The target is an HNHc domain containing protein from an uncultured Caudovirales phage.

Target sequence: MKRSTIRRTIKHKDPVTPGVRELVLKRDRGCIASRIGMPGLCGSQFGPSPYPTLEIDHVNNAGLGKRGPSTQENLVTLCGLHHRMKTEQGRIWRPKINDYLSELYSES

Starting minibinder: QPSALERRLRRYARIVPQNAGDYDDDYPYDAGEEPSAERAARMIARLLRILRRGSARAVLAYIYNNYMNYDGDEYFNDVLDEVLDLVEEAAAQ

The predicted pose of the binder on its target:
Amino acid sequence: MKRSTIRRTIKHKDPVTPGVRELVLKRDRGCIASRIGMPGLCGSQFGPSPYPTLEIDHVNNAGLGKRGPSTQENLVTLCGLHHRMKTEQGRIWRPKINDYLSELYSES
Amino acid sequence: QPSALERRLRRYARIVPQNAGDYDDDYPYDAGEEPSAERAARMIARLLRILRRGSARAVLAYIYNNYMNYDGDEYFNDVLDEVLDLVEEAAAQ
């Protein structure tokens, strides 16, 4: 098969809607890194910054290479720097992010 | 007969490329020249070859020596984490 040069296809199945994005950003009040013990100052993909970029992260997958749901219970706000850290060290940070979400949505 | 781990990895190799279209890359930049799904499929195929000649423990060692340099490819890293969980479970038996 000829290798494709197209790097990305537009996804249509479960995007993060503007309403859900706004809810998650307000819920988190910025990057959650310090609340889960991620080291370092917030910033962007280019390093620490007093004006961090904010991104929405899908925390858990649905398995078999499928992305998890785009609902508030599976989304968090991370700055560009800490989002990269979670992606590169997911086995360390995903459990701690899930603890954070569990505290937010726990009903006892 | 194929082990439970081999059957699960074969399922991953078949289904992962089909699900790659569900991934919305959370990063605003290009993932590079090679599609993440092809990279993931190649990893799984390599692990299957190692498993057939050896054991789940050999696969686990290979992962630790060759794939634990995680990068900014969210899709690949997520598939790797799922596969690693399967292999760790199998190696513990």

Every structure and every judgment of binding here comes from computation rather than experiment.

## Candidate 1: D25R

D25R reversed a charge in binder helix 2, where the aspartate only grazed target R67. Against the starting design, which served as the reference, predicted binding was weaker. The variant could not be placed reliably, though a positive charge beside R67 may have been unwelcome.

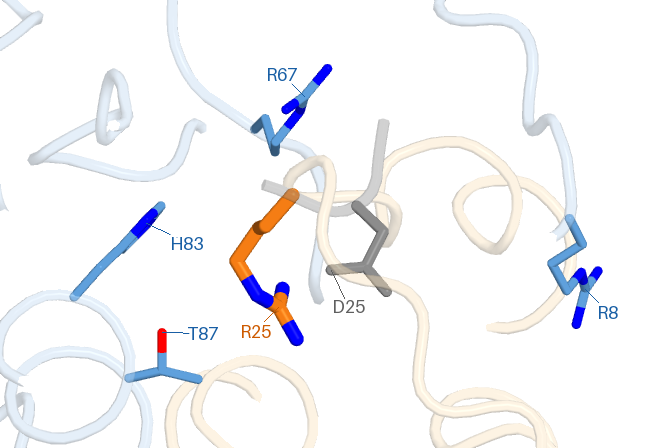
D25R, with the old side chain gray, the new one orange, and target R8, R67, H83 and T87 blue. Throughout, dashed lines are the polar contacts of just the one model drawn; the text goes by what most predictions agree on, which may be fewer bonds.

## Candidate 2: N19T

N19T shortened a binder loop residue that hydrogen-bonded to the backbone of target L64 and leaned on K66. When it was modeled, the complex was destabilized. No dependable pose emerged; threonine probably lacked the reach for that hydrogen bond.

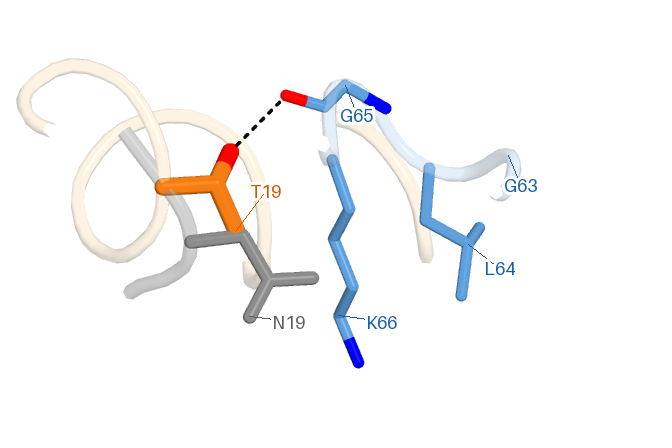
N19T beside target G63, L64, G65 and K66.

## Candidate 3: E74P

E74P replaced a glutamate in binder helix 5 that formed a salt bridge with target R67 and touched T87, but also lay near the acidic D57. Predicted engagement of the target intensified greatly, and this candidate became the reference.

Proline kept the T87 contact, while binder Y27 gained a hydrogen bond to target H83 and binder Y75 gained one to the backbone of target G65. Relief of the repulsion from D57 may have outweighed the lost salt bridge, and proline may also have stiffened the local backbone.

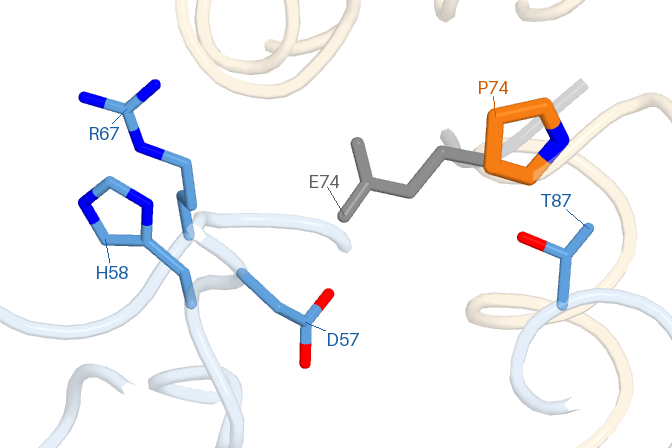
E74P among target D57, H58, R67 and T87.

## Candidate 4: I63L

I63L altered a residue of binder helix 4 that had no persistent contact with the target. The binder was predicted to be much looser than the reference. Leucine also stayed off the interface. Elsewhere, binder D26 and Y27 gained packing against target R67 and T87, respectively, while binder Y75 lost its hydrogen bond to target G65. The different branching perhaps shifted the binder's internal packing.

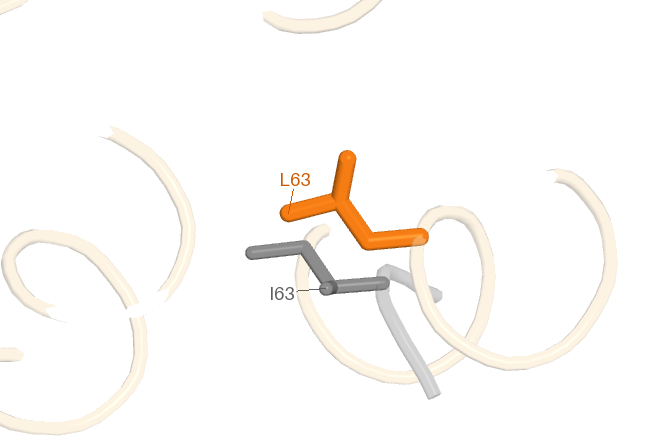
I63L, with no target residue near enough to be drawn.

## Candidate 5: D26E

D26E lengthened an acid in binder helix 2 that hydrogen-bonded to both the backbone and side chain of target H58, paired with R67 and sat near D57. Compared with the reference, computed binding was much weaker. Glutamate kept most of these contacts and added packing on R67, but lost the H58 backbone bond while remaining near D57. The site seemed to need aspartate's shorter reach.

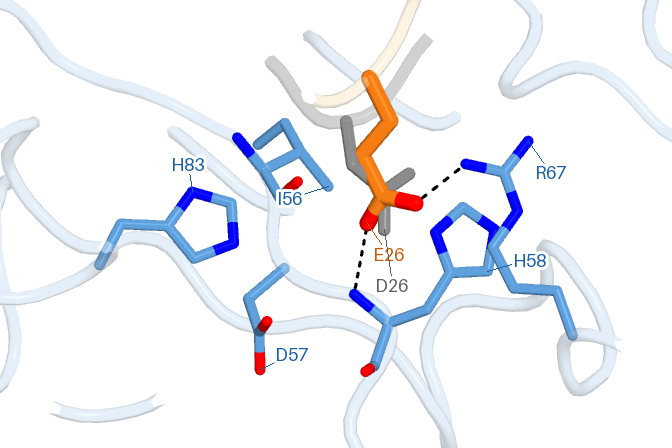
D26E with target D57, H58, R67 and H83.

## Candidate 6: G21T

G21T added a side chain to a binder loop glycine that made no lasting target contact. The modeled complex became less stable. Threonine only brushed target I10 and H12, which explained little; the loop may have depended on glycine's conformational freedom.

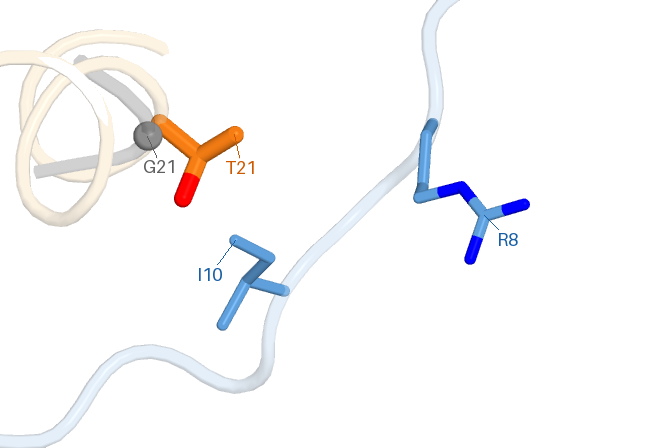
G21T near target R8 and I10.

## Candidate 7: L84F

L84F enlarged a leucine in binder helix 5 that rested against target R91. Predicted engagement waned. Phenylalanine still lay on R91, and new packing appeared from binder V16 to target L64 and from binder Y27 and N77 to target T87. These contacts did not account for the loss, though leucine's shape may have suited the arginine's aliphatic stem better.

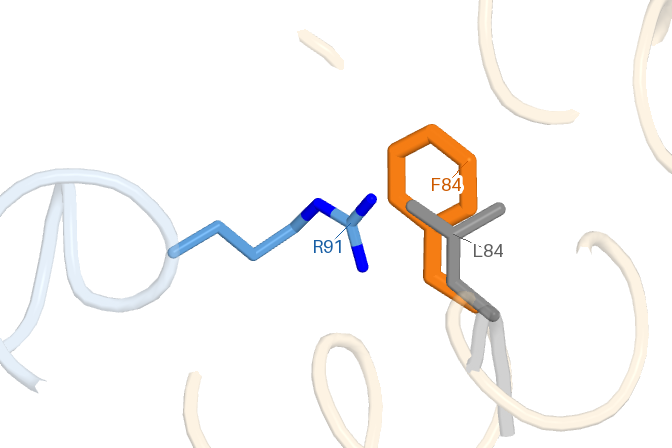
L84F beside target R91.

## Candidate 8: D22Y

D22Y put an aromatic ring into binder helix 2, where the aspartate lay against target R67 and hydrogen-bonded to it through its own backbone. The prediction was for a far looser binder than the reference. The pose was uncertain, but a bulky, neutral ring plausibly suited this basic patch less well than an acid.

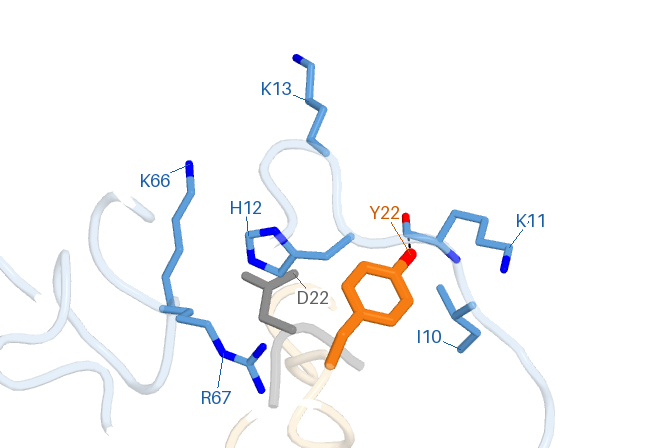
D22Y with target H12, K13, K66 and R67.

## Candidate 9: D25Y

D25Y replaced the binder helix 2 aspartate that, in this reference, lightly touched target P15, V16 and R67. Predicted binding was far weaker than the reference's, with no trustworthy pose. Since arginine had also done poorly here, the aspartate may have supported the local fold or complemented the target's positive charge despite its scant contacts.

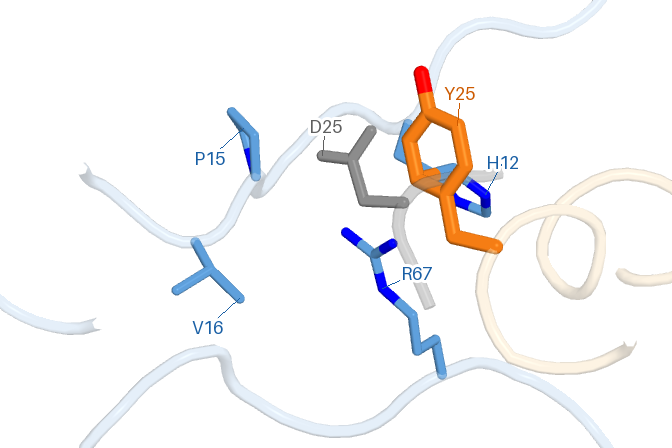
D25Y near target H12, P15, V16 and R67.

## Candidate 10: Y70D

Y70D exchanged a binder loop tyrosine, packed against target E88, for an acid. In the model, the complex was strongly destabilized. The new contacts could not be established, but the substitution probably both removed packing surface and set a negative charge beside E88.

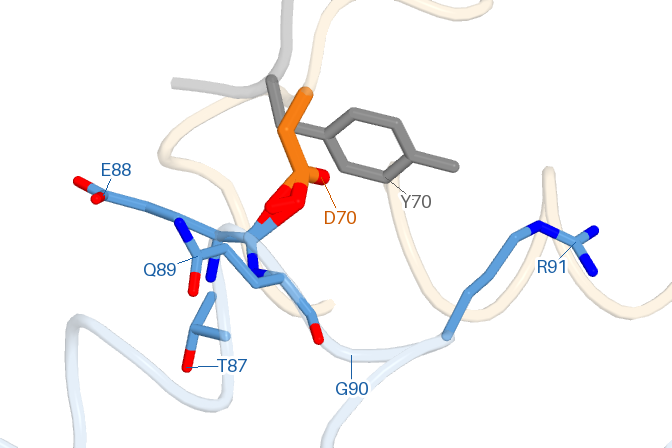
Y70D alongside target T87 through R91.

## Candidate 11: Y29W

Y29W enlarged an aromatic residue in a binder loop, where tyrosine had rested on target Q45. Computed engagement intensified, and the design carrying E74P and Y29W became the reference.

Tryptophan retained Q45, reached target R84 and hydrogen-bonded to target E55. Binder Y27 also gained a hydrogen bond to target D57. The indole likely suited this spot by offering a broad face to the arginine and an NH donor to the glutamate.

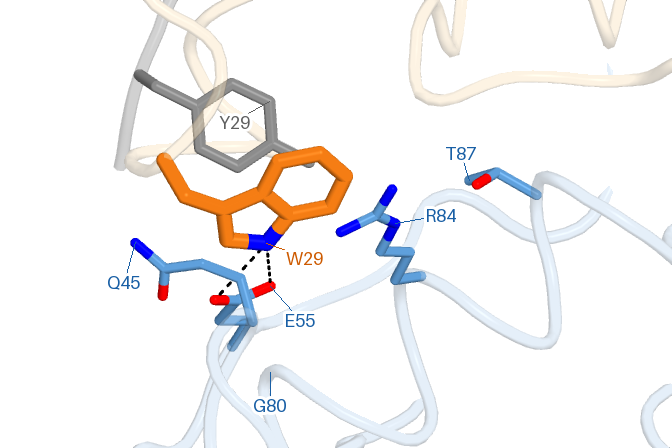
Y29W among target Q45, E55, G80 and R84.

## Candidate 12: G21E

G21E placed an acid at the binder loop glycine, which now just skimmed target K13. The variant was expected to bind more loosely than the reference. Glutamate found no consistent partner despite the basic residues nearby. Together with G21T, this suggested that the position mattered mainly for loop geometry.

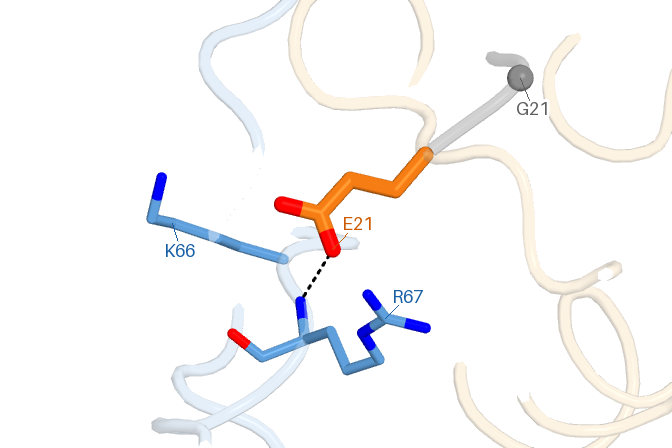
G21E near target K66 and R67, with the old binder laid onto the new pose.

## Candidate 13: L84N

L84N swapped the binder helix 5 leucine lying on target R91 for a polar residue of similar size. Relative to the reference, predicted binding was much weaker, and no reliable pose was found. Asparagine is less hydrophobic and a poorer helix former; taken with L84F, the result pointed to a preference for a medium-sized aliphatic side chain.

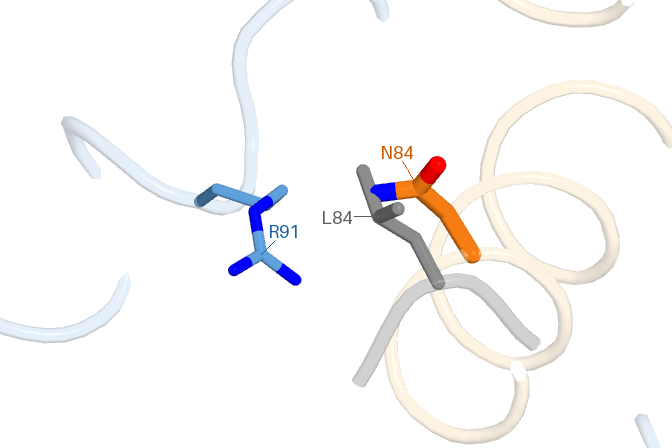
L84N beside target R91.

## Candidate 14: D22E

D22E lengthened the binder helix 2 aspartate that now touched target K13 and still bonded to R67 through its own backbone. The modeled complex was stabilized, and D22E joined E74P and Y29W in the reference.

Glutamate packed against target H12, K66 and R67 and hydrogen-bonded to the R67 backbone. Binder D78 gained a hydrogen bond to target N61, while binder D26 lost both its unfavorable proximity to target D57 and its bond to the H58 backbone. Unlike tyrosine, glutamate added reach while keeping the charge, which probably seated it better in this basic patch.

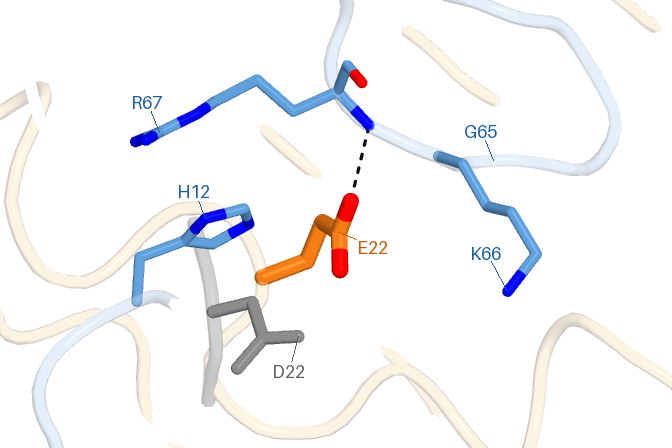
D22E with target H12, G65, K66 and R67, the old binder laid onto the new pose.

## Candidate 15: E34D

E34D shortened an acid in binder helix 3 that had no regular target contact. Predicted engagement waned sharply, leaving the pose unresolved. The contacts offered no explanation, though aspartate's lower helix propensity may have contributed.

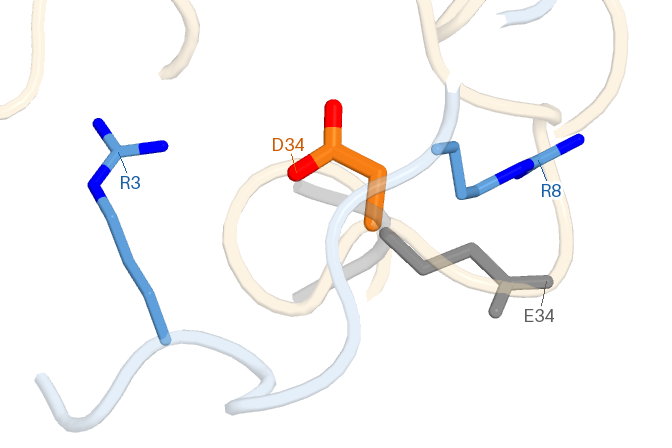
E34D near target R3 and R8, with the variant laid onto the earlier design's pose.

## Candidate 16: Y27R

Y27R replaced a binder loop tyrosine that hydrogen-bonded to target H83 and packed against H83 and T87. The binder was predicted to be far looser than the reference and could not be positioned with confidence. A flexible cation was probably a poor substitute for the ring, especially near target K86.

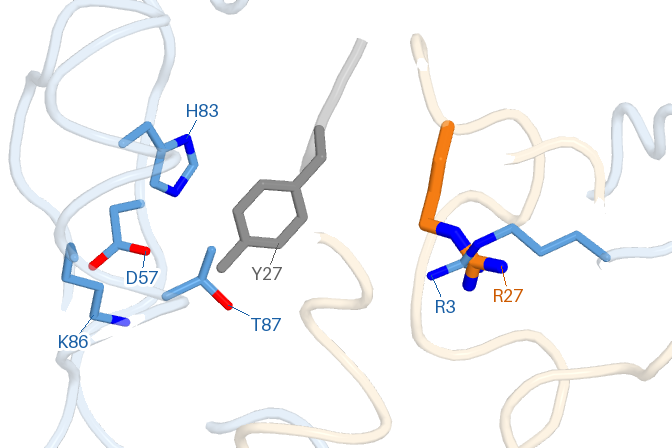
Y27R near target D57, H83, K86 and T87, with the variant laid onto the earlier design's pose.

## What the target favors

The best design carried D22E, Y29W and E74P, and was predicted to bind far better than the start.

Its sequence: QPSALERRLRRYARIVPQNAGEYDDDYPWDAGEEPSAERAARMIARLLRILRRGSARAVLAYIYNNYMNYDGDPYFNDVLDEVLDLVEEAAAQ

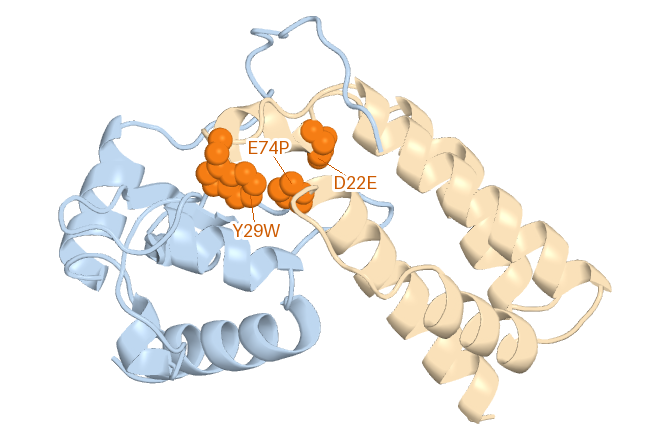
The whole final complex, with the target pale blue, the binder pale orange and the substituted side chains as orange spheres.

The predictions favored binder acids of the right length around target R67: glutamate at 22 and aspartate at 26, which also held target H58. They favored aromatics nearby, with Y27 against target H83 and T87 and W29 spanning target Q45, E55 and R84. Binder Y70 suited target E88, and proline outperformed glutamate at 74.

Along binder helix 5, D78, D81, D85 and E88 formed salt bridges with target R91 or R94, while position 84 favored leucine against R91. The target's L64 and G65 backbone took hydrogen bonds from binder N19 and E82, and binder R11, Y12 and I15 packed around L64. Of these binder positions, only 19 and 84 were varied, so the importance of the others was inferred from the modeled structure alone.

The predictions disfavored acids at binder positions 70 and 74, arginine at 25 or 27, tyrosine at 22 or 25, threonine at 19, and an aromatic or polar residue at 84. They also favored keeping G21, D25, E34 and I63, where every substitution tried was costly despite little or no direct contact with the target.